# Substitutions in a minibinder against a phage tail assembly protein

Target, a phage tail assembly protein or one domain of it: MAKTDFKVIDISMKITNQLPMIRITEDLVVTVNNRKSTILNIQAMAQEAENKENKDDMAFMIKGLEMLVGKDASDKIEALDLPIPEYKEMYNTIMQVAMGTYGEEQTPSA

Starting binder, 88 residues: SSSSSAERFRRRLFSALERKYRRLEELLAKGLKDEAISYFEEVKFYFYFAFFLARLAGPDNKEAQELYRKARKRYRSLEKKIEEILSQ

Predicted structure:
């Protein structure tokens, strides 16, 4: 089989199986878990929250953060007690990385 | 500045979702039911990320809430069509 007409398409050079990382502060670097299973679980959580009209936005966002960066990193982020605008910008960056779209919004200037 | 970056990302996501809605509608119009069912999973993925971004923006962000409201209405319409196909 291996030495006949069979052809193997090799994509192993394109598969790194590495998760992206973000530096939140000088002392805090987090790994963003954008694995398929995690993203699907986040989708399911969002669907449940949307269907139940859950109004506790902060609890929802904290749980989502924990799923994206893990419990330990999430706890460290929450301990920073960031100002709301900085918290939102950090979270947005994490979401962009999770979607694989970070950098597409970079413009030199207005 | 940071709200400007977040605003651009959110707008891009909702634009991508709009394009996916149009592709799903095209598949349904052509009667390509199996393809539509499969593609709906990608539409669902983007819709719930859009929901996530709207929640992050907060209720005071009227642009984000309006984008979400319109996207939700269209999503539920398409979801119903897919459910009807699956129930047959």
């Amino acid at each position: 089989m291996a030495k006949t007409d069979f052809k193997v398409i090799d994509i192993s050079m394109k598969i790194t199986n590495q998760l992206p990382m973000i530096r939140i502060t000088e002392d805090l670097v987090v790994t963003v878990n954008n694995r398929k299973s995690t993203i699907l679980n986040i989708q399911a959580m969002a669907q449940e929250a949307e269907n139940k009209e859950n109004k506790d936005d902060m609890a929802f966002m904290i749980k989502g953060l924990e799923m994206l960066v893990g419990k330990d990193a999430s706890d460290k982020i929450e301990a920073l007690d960031l100002p709301i605008p900085e918290y939102k910008e950090m979270y947005n960056t994490i979401m962009q990385v999770a979607m694989g779209t970070y950098g597409e919004e970079q413009t030199p200037s207005a | 500045s940071s709200s400007s970056s977040a605003e651009r990302f959110r707008r891009r996501l909702f634009s991508a979702l709009e394009r996916k809605y149009r592709r799903l509608e095209e598949l349904l119009a052509k009667g390509l039911k199996d393809e539509a069912i499969s593609y709906f999973e990608e539409v669902k993925f983007y819709f719930y990320f859009a929901f996530f971004l709207a929640r992050l923006a907060g209720p005071d962000n009227k642009e984000a809430q309006e984008l979400y409201r319109k996207a939700r209405k269209r999503y539920r319409s398409l979801e119903k069509k897919i459910e009807e196909i699956l129930s047959q």

The site is mostly helical. It combines nonpolar target residues, including I39, F60, M61, M95 and M99, with polar ones such as E50, D57 and N92. The binder meets it mainly through helix 2, flanked by helices 1 and 3.

All structures and binding outcomes here are computed, not measured. Each variant is compared with the reference, the best design so far, and every substitution is in the binder.

## F9S, F45N and F51M

Q: F9 touches target M95 and Q96, F45 target I39 and M99, and F51 target A46, A49, E50 and F60. Is F9S/F45N/F51M predicted to bind less well than the reference?

A: No, about as well, so the reference stays. M51 keeps the same partners, S9 hydrogen-bonds to target Q96, and N45 makes a backbone hydrogen bond with target Q43. These bonds may offset lost packing.

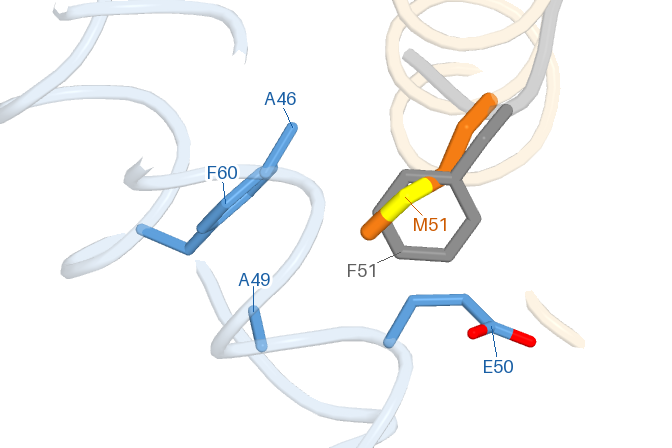
F51M beside target A46, A49, E50 and F60, with the old side chain gray, the new one orange and target residues blue. These views use one predicted model apiece and draw its polar contacts as dashes; a bond that most other predictions lack is treated as absent in the text.

## Y48L and L53F

Q: In helix 2, Y48 lies against target Q43, A46, Q47 and E50, while L53 grazes target M95. What is the predicted outcome of Y48L/L53F?

A: A reduction. F53 reaches target N92, M95 and M99, but L48 loses target A46 and E50, and binder R55 stops packing against target D57. Leucine may cover too little of the tyrosine's patch.

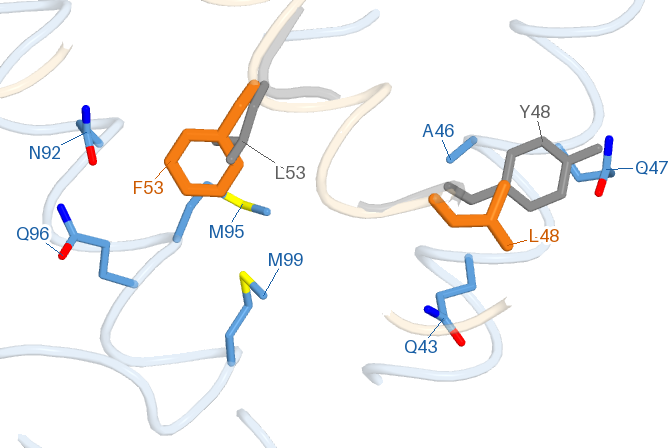
Y48L and L53F with target Q43, A46, Q47, N92, M95 and M99.

## Y48V and R72L

Q: Y48V shrinks that same tyrosine, and R72L replaces a helix 3 arginine salt-bridged to target E50. Is this bad news for predicted binding?

A: Yes, it suffers. The variant cannot be placed reliably, though losing both a ring and a charge beside target E50 is a plausible cause.

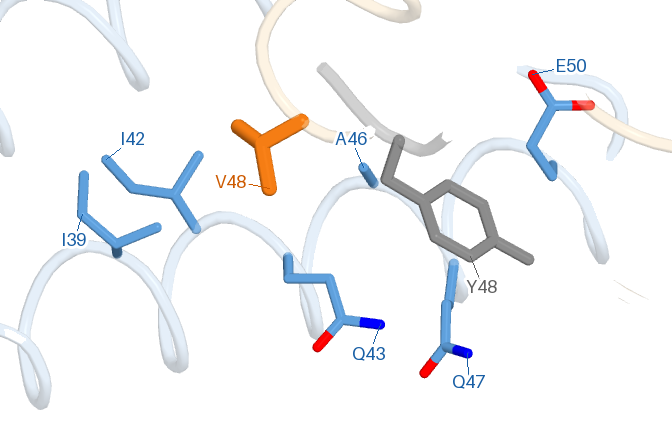
Position 48, site of Y48V, near target Q43, A46, Q47 and E50.

## R10K, F49Y and L56K

Q: R10 has no steady partner, F49 touches target M95 and M99, and L56 sits among target M61, K88, Y91 and N92. Does R10K/F49Y/L56K weaken or strengthen the predicted grip?

A: It weakens it greatly, leaving the binding position uncertain. A hydroxyl among methionines could be costly, as could a positive charge beside target K88.

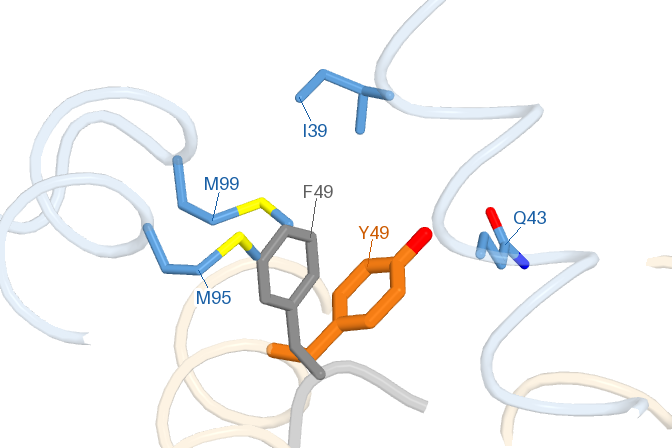
Position 49, site of F49Y, near target I39, M95 and M99.

## A6H and Y68N

Q: A6 in helix 1 touches target N92, and Y68 in helix 3 hydrogen-bonds to target E50. Is A6H/Y68N expected to bind less well?

A: Yes, and no dependable complex emerges. Asparagine may be too short to reach target E50, or histidine too bulky at position 6.

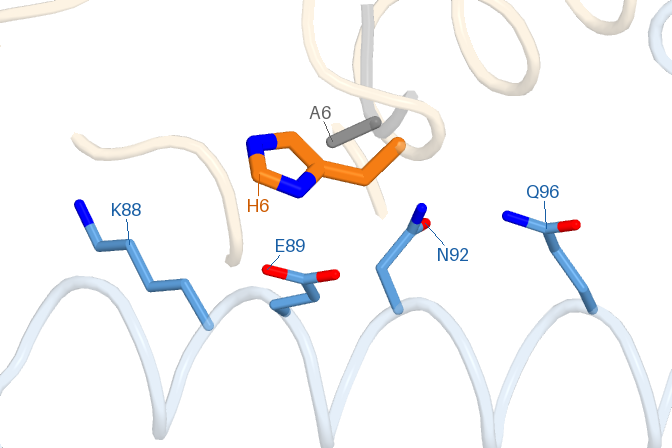
Position 6, site of A6H, near target E89 and N92.

## R8F and R10L

Q: In helix 1, R8 just brushes target E105 and T107, and R10 has no lasting contact. How does R8F/R10L affect predicted binding?

A: It reduces it, and the placement is uncertain. Such sparse contacts do not explain the loss.

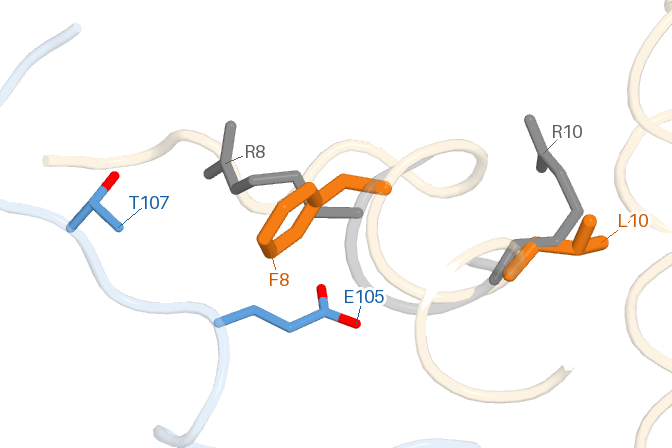
R8F and R10L laid onto the reference pose, with target E105 and T107.

## K44M, F45L and R55S

Q: K44 skims target Q43 and Q47, and F45 touches target I39 and M99. R55 salt-bridges to target D57, rests on target F60 and bonds to the target's N54 backbone. Does K44M/F45L/R55S spell trouble for predicted binding?

A: Yes, it falls, with no reliable arrangement to inspect. R55S is the likeliest cause, since serine has neither arginine's reach nor its charge.

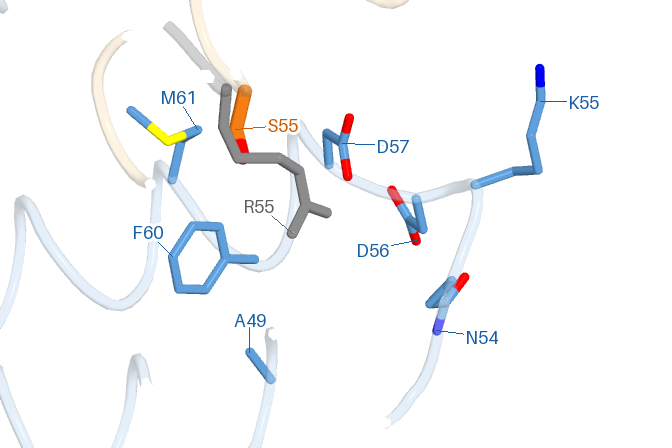
Position 55, site of R55S, near target N54, D57 and F60.

## Y46I

Q: Binder Y46 in helix 2 makes no steady target contact. Does Y46I loosen or tighten the modelled grip?

A: Neither, and the reference stays. I46 grazes target M99 while binder F45 lets go of it, apparently a minor exchange.

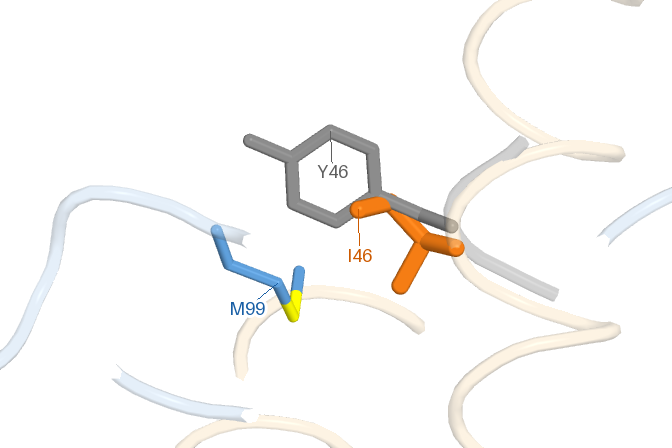
Y46I beside target M99.

## R12I, F49A and L56F

Q: R12 touches target E105, F49 target M95 and M99, and L56 the pocket by target M61 and Y91. Is R12I/F49A/L56F predicted to bind less well?

A: Yes, far less well, and its position is unresolved. Alanine may leave a gap against the methionines, while phenylalanine may crowd the pocket.

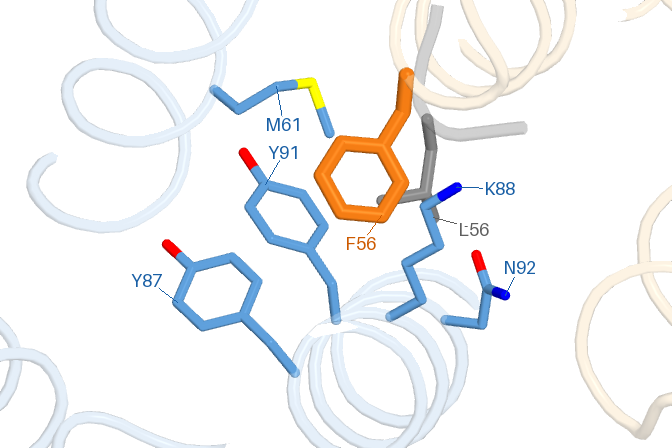
Position 56, site of L56F, near target M61, K88, Y91 and N92.

## F9V and Y48H

Q: F9 covers target M95 and Q96, and Y48 spans the target helix from Q43 to E50. What is the computed outcome of F9V/Y48H?

A: A large reduction, without a trustworthy complex. Serine was tolerated at position 9 earlier, so suspicion falls on the smaller, more polar ring at 48.

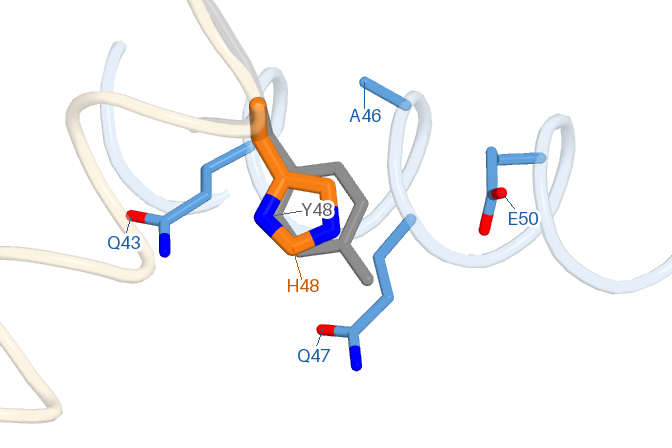
Position 48, site of Y48H, near target Q43, A46, Q47 and E50.

## F52I

Q: F52, in helix 2, sits among target I42, F60, M61, Y91 and M95. Is F52I bad news for predicted binding?

A: No, it rises greatly, and this variant becomes the reference. I52 touches target A46, F60 and M95. Binder F9 and L13 now reach target M99, and binder F49 reaches target I42. The smaller side chain probably lets its neighbors settle closer.

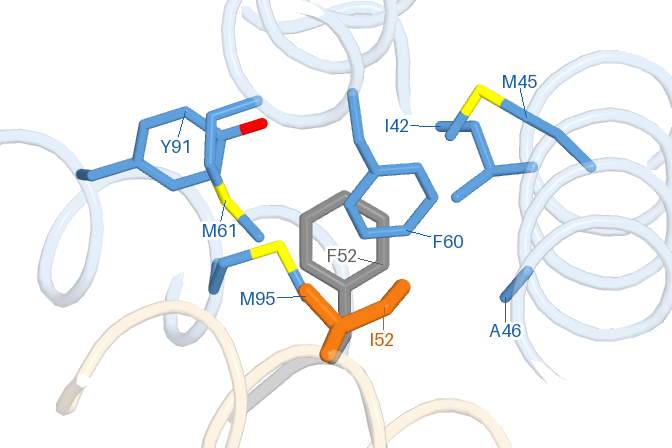
F52I among target I42, A46, F60, M61, Y91 and M95.

## L53F and L56R

Q: L53 now rests on target M95, and L56 still touches target M61, K88, Y91 and N92. Does L53F/L56R weaken or strengthen the predicted grip?

A: It weakens it sharply, and the fit is uncertain. Arginine brings bulk and like charge toward target K88, though F53 may share the blame.

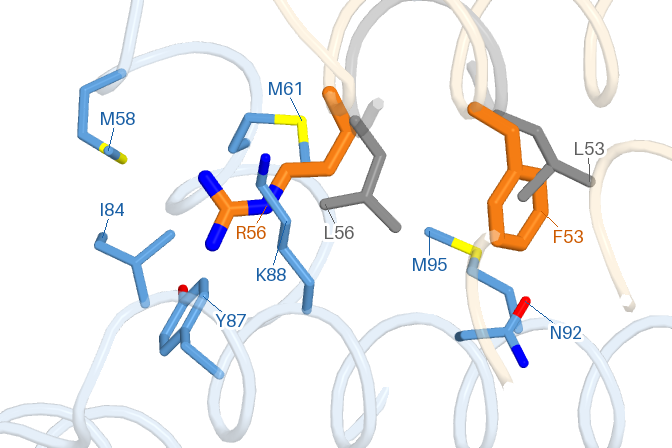
Sites of L56R and L53F, near target M61, K88, N92 and M95.

## F49N and Y68F

Q: F49 touches target I39, I42, M95 and M99, and Y68 hydrogen-bonds to target E50. Is F49N/Y68F expected to bind less well?

A: Yes, far less well, with no settled placement. Asparagine likely suits the nonpolar patch poorly, and phenylalanine lacks the bonding hydroxyl.

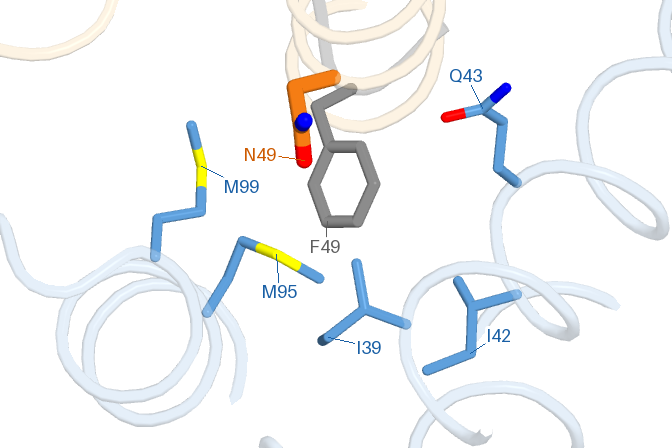
Position 49, site of F49N, near target I39, I42, M95 and M99.

## R8H and Y68K

Q: R8 now lies against target E105, and Y68 bonds to target E50. What is the predicted effect of R8H/Y68K?

A: A large reduction. H8 only skims target E105 and Q106, and K68 finds no steady partner. Binder S5 gains a hydrogen bond to target E89, but binder F9, F49 and F51 lose some packing. Positive charge apparently cannot stand in for Y68's hydroxyl.

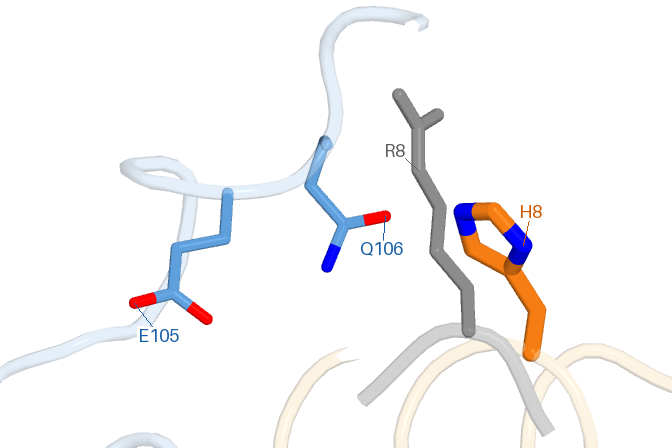
R8H beside target E105 and Q106.

## A6P, R19E and F45Y

Q: A6 touches target N92, R19 has no steady partner, and F45 meets target I39 and M99. Is A6P/R19E/F45Y bad news for modelled binding?

A: No, it is neutral, and the reference stays. P6 adds target E89, Y45 keeps both partners, and E19 remains unengaged. Small gains and losses elsewhere may cancel.

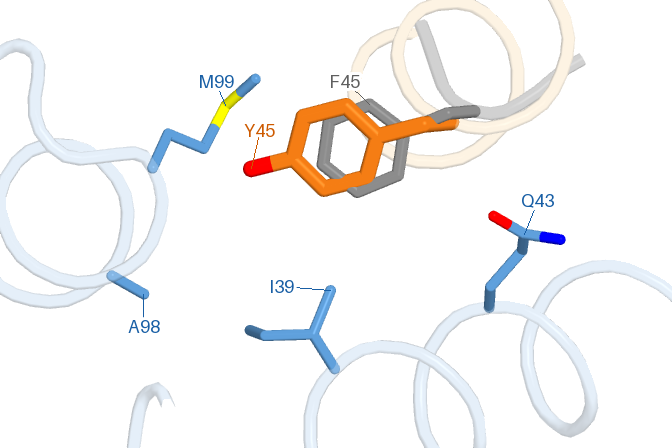
F45Y beside target I39 and M99.

## A6S and F51Y

Q: A6 touches target N92, and F51 lies on target A46, A49, E50 and F60. Does A6S/F51Y weaken or strengthen the predicted grip?

A: It strengthens it, and both substitutions enter the reference. S6 hydrogen-bonds to target E89 and N92. Y51 keeps the ring's packing and bonds to the target's E50 backbone. Either added hydroxyl, or both, could account for the gain.

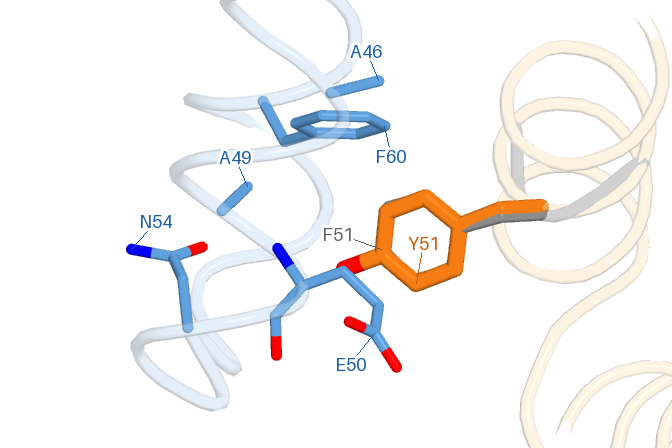
F51Y with target A46, A49, E50, N54 and F60.

## S6Y and Y48G

Q: S6 bonds to target E89 and N92, and Y48 covers target Q43, A46, Q47 and E50. Is S6Y/Y48G predicted to bind less well?

A: Yes, far less well, and it cannot be positioned with confidence. Glycine removes the side chain and may destabilize helix 2, while tyrosine may crowd position 6.

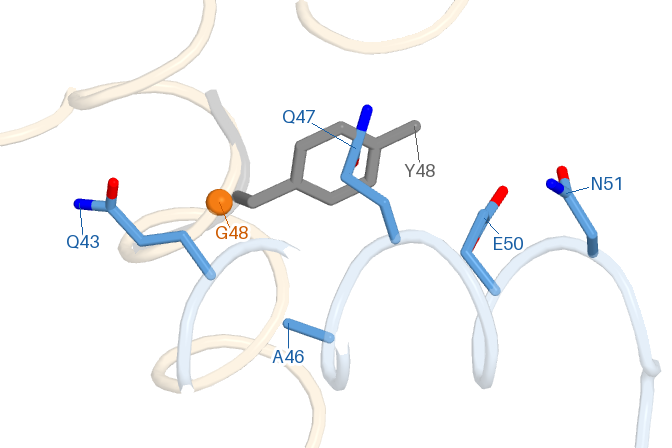
Position 48, site of Y48G, near target Q43, A46, Q47 and E50.

## A16H, F47Y and L56V

Q: Binder A16 and F47 lack steady partners, while L56 touches target M61, K88, Y91 and N92. What is the predicted outcome of A16H/F47Y/L56V?

A: An improvement, and all three carry forward. Y47 packs against and hydrogen-bonds to target E50, and binder Y48 now bonds to it too. V56 gives up target N92 but makes a backbone hydrogen bond with target K88, while H16 stays unengaged. The new bonds probably help, though no substitution is tested alone.

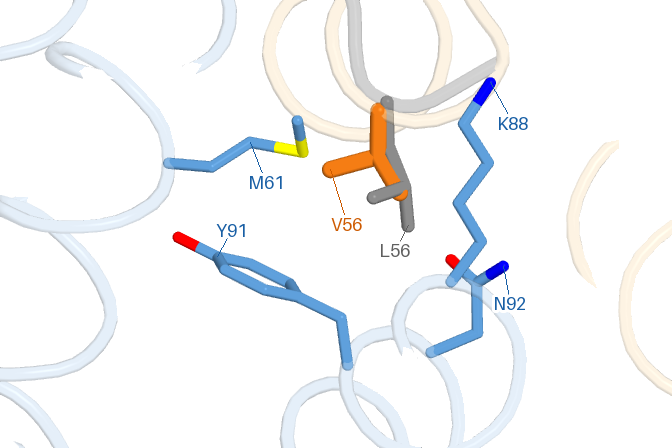
L56V among target M61, K88, Y91 and N92.

## What this target wants from a binder

The best design carries A6S, A16H, F47Y, F51Y, F52I and L56V. It is predicted to bind far better than the start, with a confidently modelled interface.

Final binder: SSSSSSERFRRRLFSHLERKYRRLEELLAKGLKDEAISYFEEVKFYYYFAYILARVAGPDNKEAQELYRKARKRYRSLEKKIEEILSQ

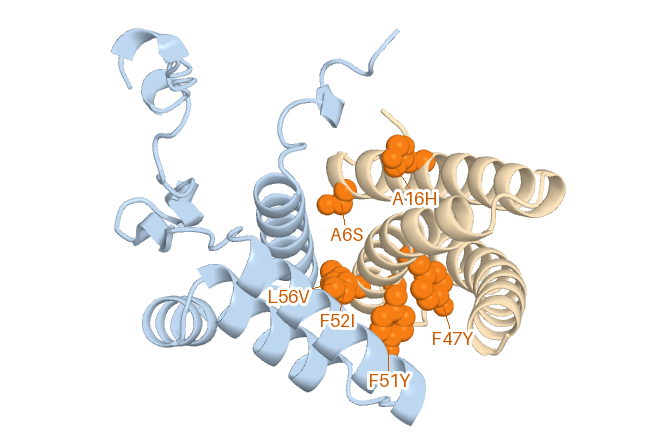
The final complex, with the target pale blue, the binder pale orange and side chains that differ from the start as orange spheres.

The predictions favor a nonpolar center on binder helix 2: phenylalanine at 49 against the target's methionines, isoleucine at 52 by target F60, and a compact aliphatic residue at 56. Only F52I earns its gain in isolation.

Around that center, they favor tyrosines at binder 47, 48, 51 and 68 and arginines at 72 and 76, all engaging target E50. Binder R55 pairs with target D57, and a small serine at binder 6 bonds to target E89 and N92. Binder positions 45 and 46 appear more forgiving.

The predictions disfavor replacing binder Y48, F49 or Y68, shortening binder R55, and putting bulk or positive charge at binder 56, although each warning rests on variants with several substitutions.